The site on this bacterial DUF305 domain-containing protein poses a problem of mixed chemistry. Its helices display greasy, flexible methionines among glutamines and charged side chains of both signs, so a binder has to cover nonpolar surface without stranding the polar groups beside it.

Target sequence: MNTRIAPILTLALAMSAIGSAQAQTAQTQPATDCSANALHAIVEQGNMMAADQKTSGDVDHDAMMMMAAHNKAASDLAEFEMRCGKSQKAKDAAKQAYDSNREQMTMLQKLLETGP

The starting design is an 87-residue minibinder that meets the site mainly through its first and fourth helices.

Starting sequence: DDDAADNRRIISLLYNSLIKAVKGEKPATREEFDKEIEKVKNPKQREEYKKAADEVEEAIKKNGIKKLTKKDASTIALKLSLKILLQ

This is the structural model for those sequences.
């Protein structure tokens, strides 16, 4: 039975309850949302994803996943600045940070696919 | 970058929905995910998000639901984000 990917993704759709709650932060800040709340939510979510990774037995995998969570948050902040920022100089710096973080995430993805 | 913005939006919806499920709260529905996926501007990525949603839904029909932890929620969200954004 080929279920590895399916169990990972199964729970999001298993909870297709009608009329999902209007969670304040779960509304996923629309793509045009440049508010301070949207910015803070990016950082808060990254911190939560990294903290979720605590474990008792596989430090290599957990550290790599924690690094992935922080790199994703940094990439999301850079994208936010590129889209929402008012300073072209800051936007250019964010572009460079985004590209650097993308390279690091690519290396992490390869390690996570083959096992640390 | 529209791909990055779309990825952030979809993955945030997924992660937050999974966290609600961990807490016993009402997660996002498949219809809510589909609505947000249709707004994804890159058609290749839109199809990948739909494919992932279909695979999960089919797995539920065949295998049932397993208990979800916070580690599962972040792992699912992070691995999907990397898979689609970095293709």
């Amino acid at each position: 039975m080929n279920t590895r990917i399916a169990p990972i993704l199964t729970l999001a759709l298993a909870m297709s309850a009608i009329g999902s709650a209007q969670a304040q932060t779960a509304q996923t800040q629309p793509a045009t949302d440049c508010s301070a709340n949207a910015l803070h939510a990016i950082v808060e979510q990254g911190n939560m994803m990294a903290a979720d990774q605590k474990t008792s037995g596989d430090v290599d995998h957990d550290a790599m996943m924690m690094m992935a969570a922080h790199n994703k948050a940094a990439s999301d902040l850079a994208e936010f600045e590129m889209r929402c920022g008012k300073s072209q100089k800051a936007k250019d710096a964010a572009k460079q940070a985004y590209d650097s973080n993308r390279e690091q995430m690519t290396m992490l993805q390869k390690l996570l696919e083959t096992g640390p | 970058d529209d791909d990055a913005a779309d990825n952030r939006r979809i993955i945030s919806l997924l992660y937050n929905s999974l966290i609600k499920a961990v807490k016993g709260e009402k997660p996002a529905t498949r219809e809510e995910f589909d609505k947000e996926i249709e707004k994804v501007k890159n058609p290749k990525q839109r199809e990948e998000y739909k494919k992932a949603a279909d695979e999960v839904e089919e797995a539920i029909k065949k295998n049932g639901i397993k208990k979800l932890t916070k580690k599962d929620a972040s792992t699912i969200a992070l691995k999907l984000s990397l898979k689609i954004l970095l293709q």

All structures and binding outcomes here are predictions, with no measured affinity behind them. Each mutant is made from the best design so far, and mutations are always in the binder.

## Positions 70 and 78

The first mutant changes lysine 70 to histidine and leucine 78 to glutamine. Lys70 rests against target Asp52, while Leu78 sits among target Met49, Met65, Ala69 and Lys72. For predicted binding to the target, the pair is very harmful. No reliable bound arrangement emerges, plausibly because a polar amide suits the methionine-lined patch poorly, though the histidine may contribute.

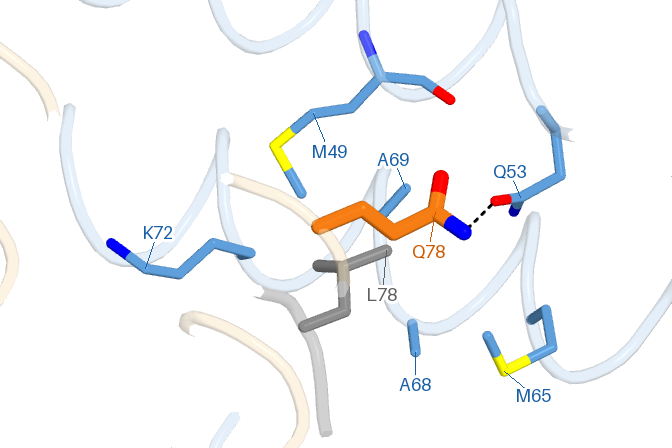
Leucine 78 to glutamine, with the old side chain gray, the new one orange, and target residues including Met49, Met65 and Ala69 blue. In every panel, a dashed line is a polar contact in that particular model; the description keeps to bonds found in a majority of the models.

## Positions 4 and 21

In helix 1, alanine 4 goes to glutamate and alanine 21 to proline. Ala4 touches target Glu79 and Tyr98, and Ala21 has no lasting partner. Predicted binding goes down, and the binder's placement becomes uncertain. Glutamate may be repelled by target Glu79, and proline may distort the helix.

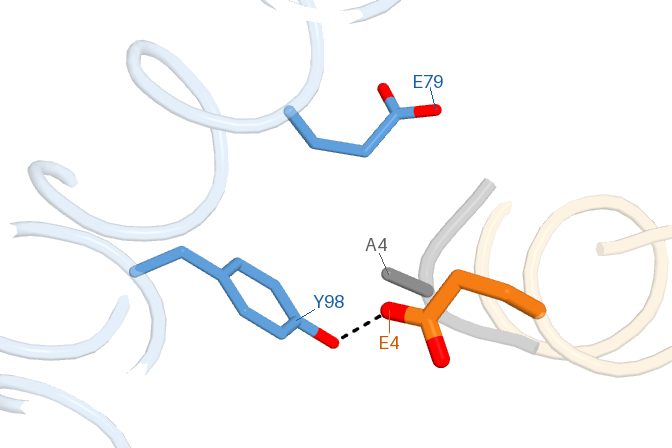
Alanine 4 to glutamate, beside target Glu79 and Tyr98.

## Positions 8 and 15

This mutant takes arginine 8 to leucine and tyrosine 15 to phenylalanine. Arg8 lies against target Ile42 and Asp76 and forms a salt bridge with Glu79. Tyr15 covers target Gln45, Met48 and Met49 and hydrogen-bonds to Asp52. Introduce both and what you get is a steep decline in predicted binding, with no dependable docking. Removing a positive charge beside two target acids is a plausible cause, but neither mutation is tested alone.

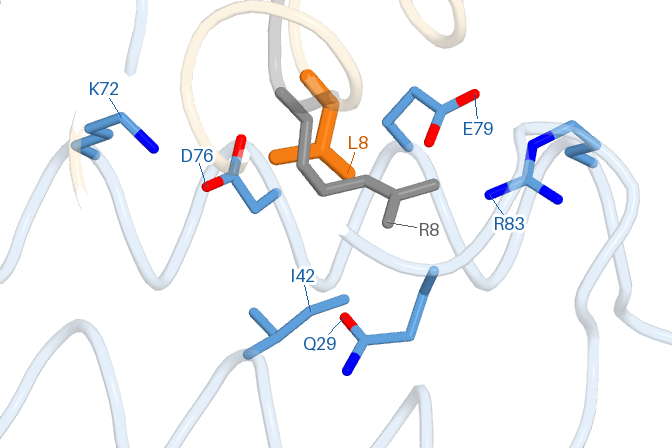
Arginine 8 to leucine, overlaid on the earlier pose near target Ile42, Asp76 and Glu79.

## Positions 8 and 85

Still on the starting design, arginine 8 goes to lysine and leucine 85 to glutamate. Arg8 pairs with target Glu79 but also lies near the like-charged Arg83, and Leu85, in helix 4, makes a backbone hydrogen bond to target Arg102. Judged against the best design so far, this mutant's modelled hold is firmer, and both mutations are kept.

Glu85 retains the backbone bond and gains a salt bridge to target Lys72, despite nearby Asp76. Lys8 touches target Ile42 and Asp76 and hydrogen-bonds to Gln45. The binder shifts, pairing its Asp72 with target Lys54 while its Tyr15 and Asn16 lose hydrogen bonds. The new charge pairs may outweigh those losses.

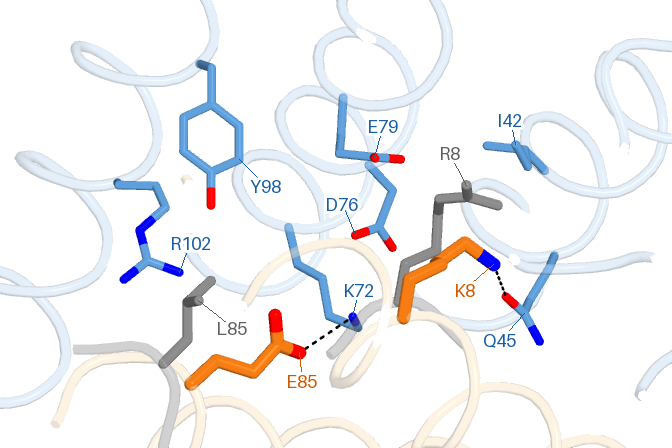
Arginine 8 to lysine and leucine 85 to glutamate, with target Gln45, Lys72, Asp76, Glu79 and Arg102.

## Positions 15 and 71

Next come tyrosine 15 to phenylalanine and lysine 71 to glutamine. Tyr15 now touches target Gln45 and Met49, and Lys71 lies against target Asp52 and Lys54. For binding to the target, the pair is predicted to be beneficial, and it carries forward.

Phe15 adds target Met48, Gln71 keeps the lysine's neighbours, and binder Asn16 regains its bond to target Gln45. The tyrosine hydroxyl, already without its partner, may be dispensable, while glutamine may ease repulsion from target Lys54. Phenylalanine's success here points suspicion toward Leu8 in the earlier mutant, although the background differs.

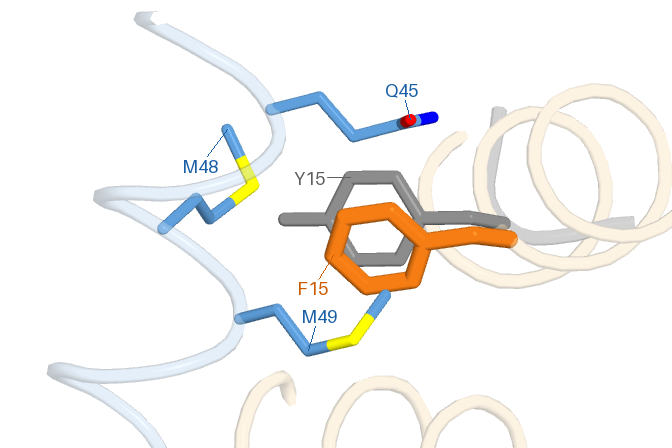
Tyrosine 15 to phenylalanine, against target Gln45, Met48 and Met49.

## Positions 12 and 81

Serine 12 goes to alanine and serine 81 to aspartate. Ser12 hydrogen-bonds to target Gln45, and Ser81 touches target Lys72. Computed binding goes sharply down. Asp81 forms a salt bridge with that lysine, but Ala12 loses contact and the binder moves. The missing hydroxyl, or an extra acid one turn from binder Glu85, may cost more than the bridge returns.

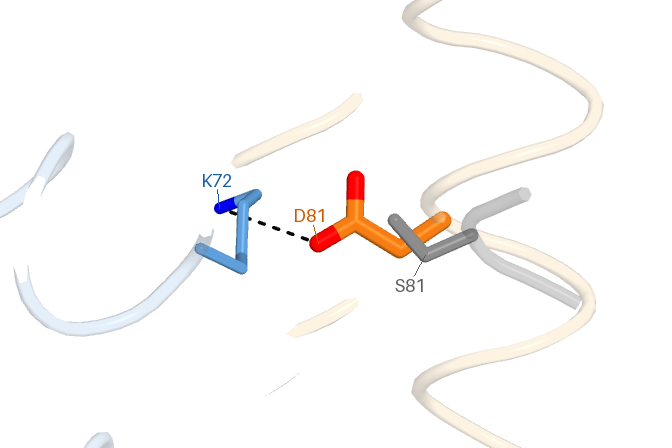
Serine 81 to aspartate beside target Lys72, with the old binder overlaid on the new pose.

## Positions 8 and 85 again

Here lysine 8 goes to glutamate and glutamate 85 to serine. Lys8 contacts target Ile42 and Asp76, while Glu85 at this stage bridges to both target Lys72 and Arg102. Make these mutations and the result is a large decline in expected binding. Glu8 sits against target Asp76, and Ser85 only grazes target Arg102. Placing acid against acid and giving up the salt bridges could both hurt.

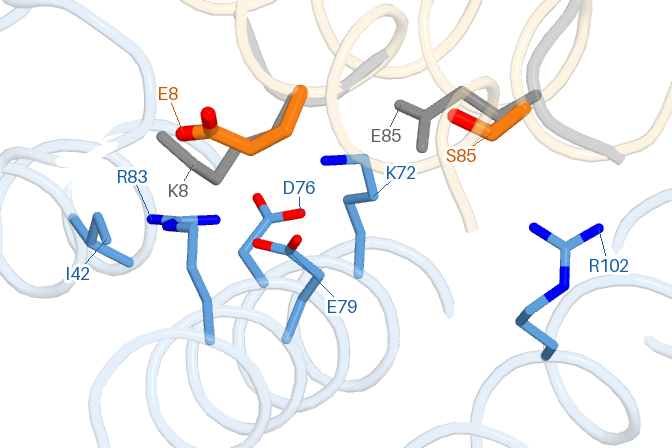
Glutamate 85 to serine and lysine 8 to glutamate, with target Lys72, Asp76, Glu79 and Arg102.

## Positions 79 and 82

In helix 4, lysine 79 goes to alanine and leucine 82 to valine. Lys79 leans on target Met65, while Leu82 touches target Ala68 and Met105 and makes a backbone hydrogen bond to Gln109. Compared with the best design so far, the predicted hold is far looser. No trustworthy complex results, perhaps because the shorter side chains cannot reach the methionines.

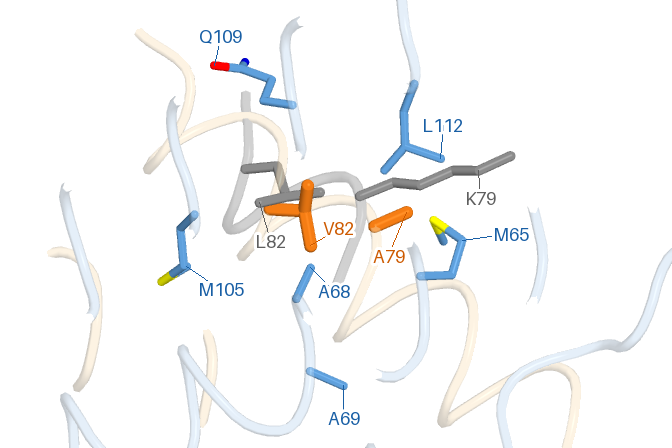
Leucine 82 to valine and lysine 79 to alanine, overlaid on the earlier pose near target Met65, Ala68, Met105 and Gln109.

## Positions 70 and 75

This mutant changes lysine 70 to tyrosine and threonine 75 to histidine. Lys70 touches target Asp52, and Thr75 hydrogen-bonds to target Gln53 and the backbone of Lys54. For modelled binding, the combination is harmful. Tyr70 reaches target Met48 as well as Asp52, but His75 merely rests on target Lys54. The added packing probably fails to repay the threonine's lost hydrogen bonds.

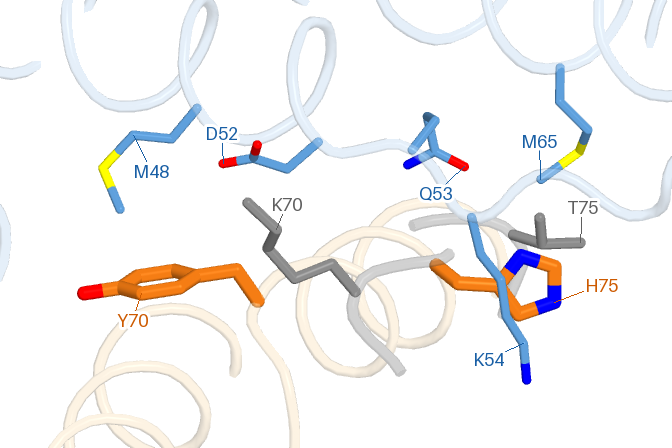
Threonine 75 to histidine and lysine 70 to tyrosine, with target Met48, Asp52, Gln53 and Lys54.

## Positions 49 and 77

Tyrosine 49 goes to leucine and alanine 77 to methionine. Binder Tyr49, in helix 3, has no regular contact with the target, while Ala77 touches target Met49. Predicted binding goes up, and both mutations stay.

Leu49 remains off the interface and Met77 only brushes target Met49, so their own contacts do not explain the gain. The effect may be indirect: the binder resettles, and its Lys8 gains a hydrogen bond to target Ser75 and a salt bridge to Asp76, though it also nears target Lys72.

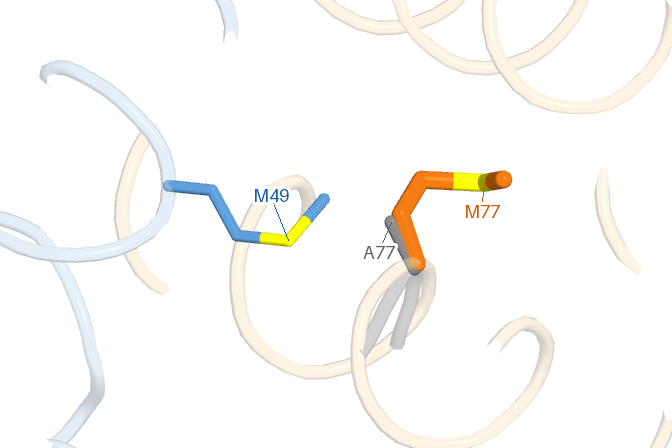
Alanine 77 to methionine, beside target Met49.

## Positions 19 and 24

The mutations are isoleucine 19 to methionine, in helix 1, and glycine 24 to lysine, in the following loop. Neither old residue now touches the target consistently. Introduce them and what you get is an improvement in predicted binding, making this the best design so far. Met19 skims target Met48 and Lys24 finds no partner, which leaves the gain largely unexplained.

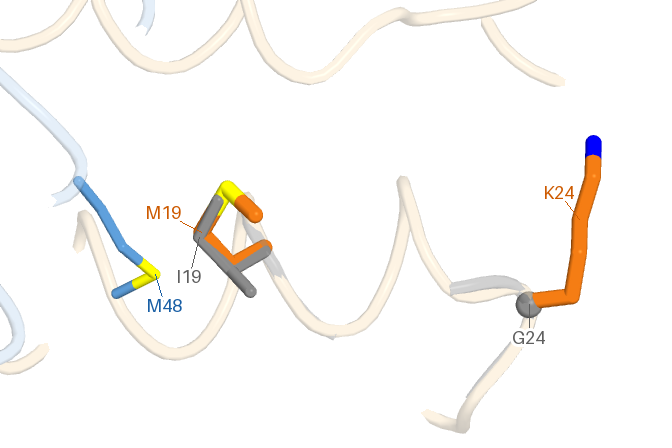
Isoleucine 19 to methionine and glycine 24 to lysine, with target Met48 and the old binder overlaid on the new pose.

## Positions 5 and 81

Alanine 5 and serine 81 both go to glutamate. Ala5 lightly contacts target Glu79 and Arg83, and Ser81 lies against target Lys72. Judged against the best design so far, the computed hold is much looser. Glu5 makes no lasting contact, Glu81 touches the lysine without a salt bridge, and binder Lys8 loses its bond to target Ser75. Both acids tried at position 81 accompany large losses, suggesting that it prefers a neutral residue, though neither is isolated.

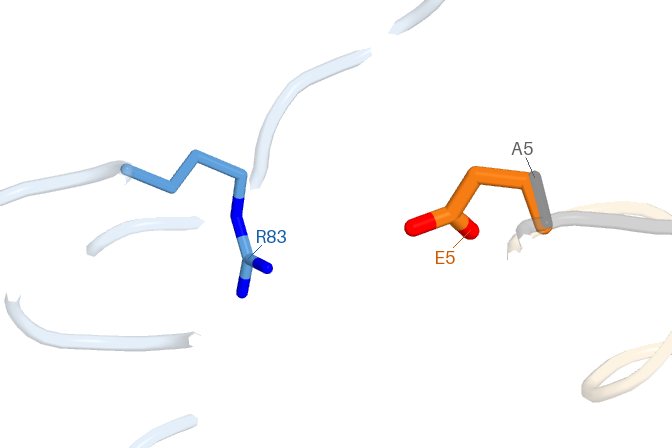
Alanine 5 to glutamate near target Arg83, with the old binder overlaid on the new pose.

## Positions 8 and 71

This mutant takes lysine 8 to glutamine and glutamine 71 back to lysine. Lys8 bonds with target Ser75 and Asp76, and Gln71 rests on target Asp52 and Lys54. For binding, the pair is predicted to be very harmful. Gln8 hydrogen-bonds to the backbone of target Asp76 but cannot form a salt bridge, while Lys71 keeps the same neighbours. Charge lost at position 8 and charge restored beside target Lys54 may both matter.

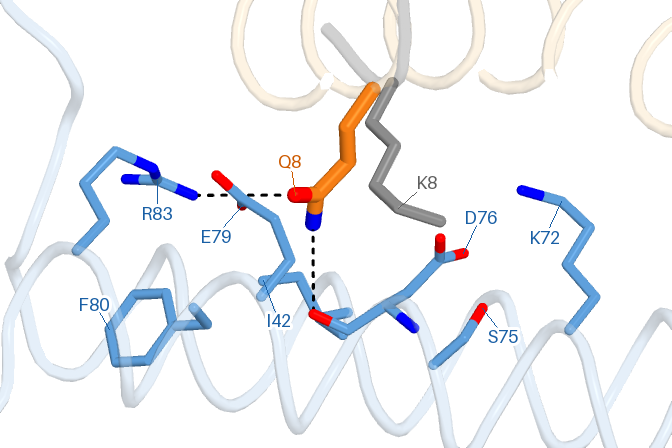
Lysine 8 to glutamine, among target Lys72, Ser75, Asp76 and Glu79.

## Positions 16 and 74

Asparagine 16 goes to glutamine and serine 74 to glutamate. Asn16 hydrogen-bonds to target Gln45, while Ser74 fits against target Met49 and Asp52 with a backbone bond to Gln53. Expected binding goes far down. Gln16 leaves its partner and just reaches target Gln22 and Ala23, and Glu74 brings its charge next to target Asp52. Repulsion and the lost hydrogen bond are both likely costs.

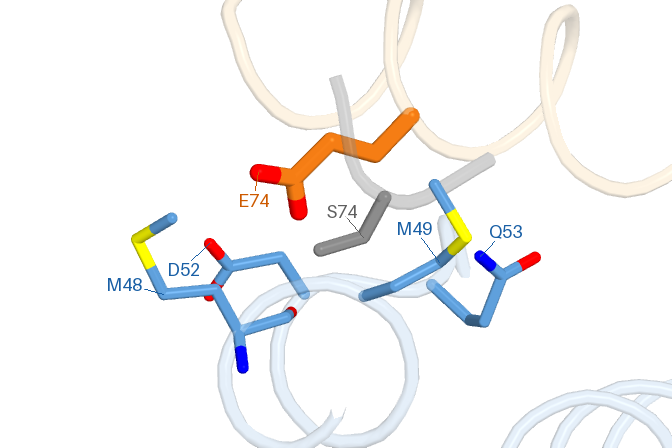
Serine 74 to glutamate, beside target Met49, Asp52 and Gln53.

## Positions 16 and 85

Now asparagine 16 goes to glycine and glutamate 85 to aspartate. Asn16 bonds to target Gln45, and Glu85 to target Lys72 and, through the backbone, Arg102. Introduce both and predicted binding declines steeply. Asp85 keeps the same partners, whereas Gly16 has none and binder Lys8 loses its bonds to target Ser75 and Asp76. Glycine, which removes the amide and tends to loosen helices, is the likelier cause, though the shorter acid could also displace the binder.

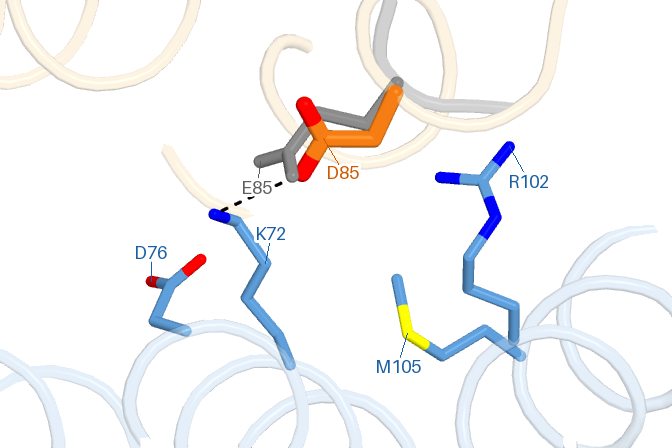
Glutamate 85 to aspartate, with target Lys72, Asp76 and Arg102.

## Positions 27 and 61

Proline 27, in a loop, goes to glutamate, and lysine 61, in helix 3, to leucine. Neither has a stable partner on the target. Set against the best design so far, the mutant's modelled hold is looser. The binder shifts, with Glu27 grazing target Leu13 and Leu61 still out of contact. These contacts offer no clear explanation.

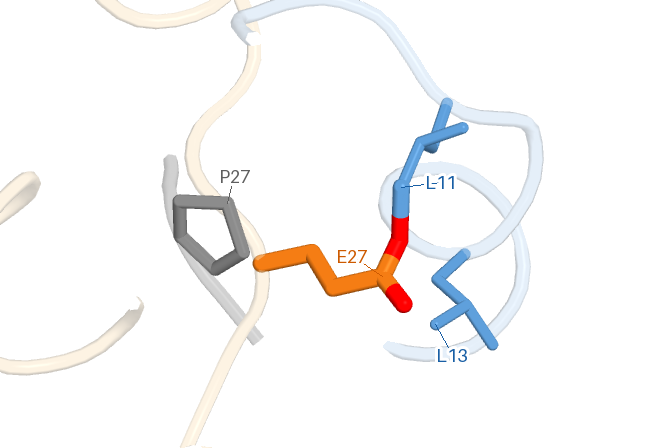
Proline 27 to glutamate near target Leu11 and Leu13, with the old binder overlaid on the new pose.

## Positions 8 and 9

Lysine 8 returns to arginine, and arginine 9 goes to glutamate. Lys8 engages target Ser75, Asp76 and Glu79, while Arg9 only brushes target Pro30 and Ala31. For computed binding, the mutations are harmful. Glu9 settles on those loop residues and bonds to the backbone of target Ala31. Arg8 moves the salt bridge to target Glu79 and approaches Arg83, so lysine may place the charge better, though Glu9 could share the blame.

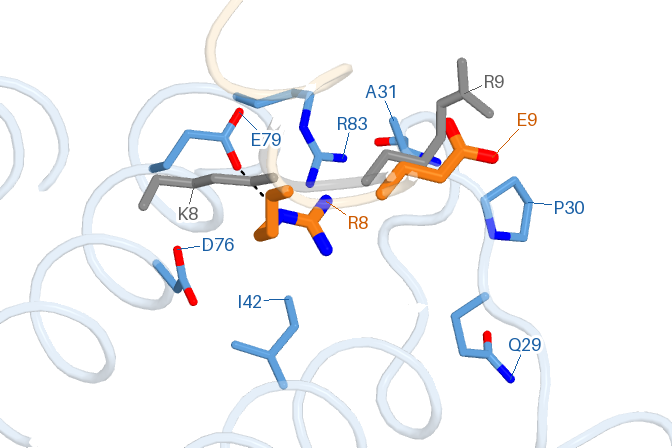
Lysine 8 to arginine and arginine 9 to glutamate, with target Pro30, Ala31, Asp76, Glu79 and Arg83.

## Positions 4 and 70

Alanine 4 goes to leucine and lysine 70 to arginine. Ala4 has faint contact with target Tyr98, and Lys70 now forms a salt bridge with target Asp52. Predicted binding goes down. Leu4 lies against target Glu79 and Tyr98, and Arg70 preserves the bridge. The binder moves, but nothing in these contacts accounts for the loss.

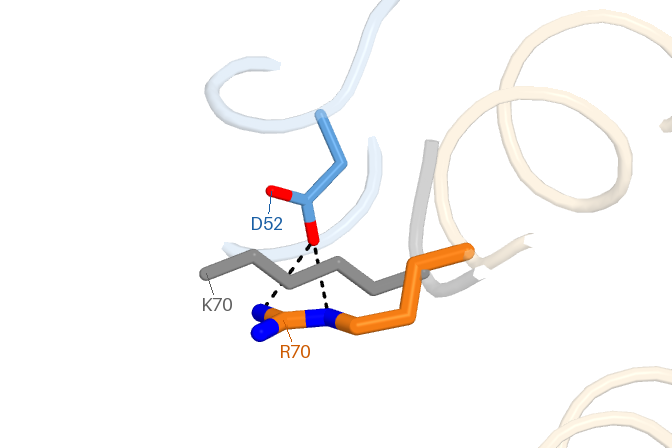
Lysine 70 to arginine, beside target Asp52.

## Positions 13 and 86

This mutant changes leucine 13 to glutamine and leucine 86 to glutamate. Leu13 just reaches target Gln29, and Leu86 covers target Met105 and Gln109. Introduce the pair and what you get is a large decline in modelled binding. Gln13 loses contact, and Glu86 touches target Thr106 instead of the leucine's partners. Losing nonpolar cover on target Met105 is a likely cost, although Gln13 may contribute.

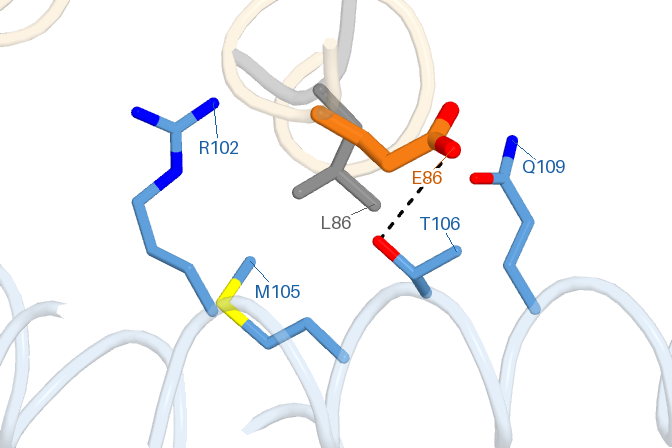
Leucine 86 to glutamate, with target Met105, Thr106 and Gln109.

## The resulting design and what the target wants

The best design overall is the mutant that adds Met19 and Lys24, and it is predicted to bind far better than the start. It also carries Lys8, Phe15, Leu49, Gln71, Met77 and Glu85.

Final sequence: DDDAADNKRIISLLFNSLMKAVKKEKPATREEFDKEIEKVKNPKQREELKKAADEVEEAIKKNGIKKLTKQDASTIMLKLSLKIELQ

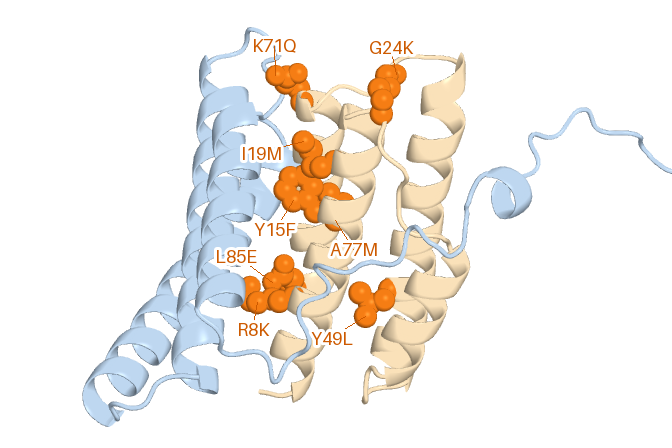
The final complex, with the target pale blue, the binder pale orange, and side chains that differ from the start as orange spheres.

The predictions favor nonpolar cover for the target's methionines: binder Leu78 against target Met49 and Met65, the long side chain of binder Lys79 against target Met65, binder Leu82 and Leu86 against target Met105, and binder Phe15 against target Met49. Around these they favor compact, neutral polar residues, with binder Ser12 and Asn16 bonding to target Gln45, and binder Ser74 and Thr75 to target Gln53.

Charges fare best where they meet a partner. The binder's Lys8, Lys70, Asp72 and Glu85 pair with the target's Asp76, Asp52, Lys54 and Lys72 respectively, while neutral binder Gln71 lies against the target's oppositely charged Asp52 and Lys54.

Because every mutation comes paired with another, advice on single positions remains an inference. Within that limit, the predictions argue against polar replacements at binder positions 78 and 86, shorter side chains at 79 and 82, acids at 74 and 81, losing the hydrogen bonds at 12, 16 and 75, and exchanging the lysine at 8.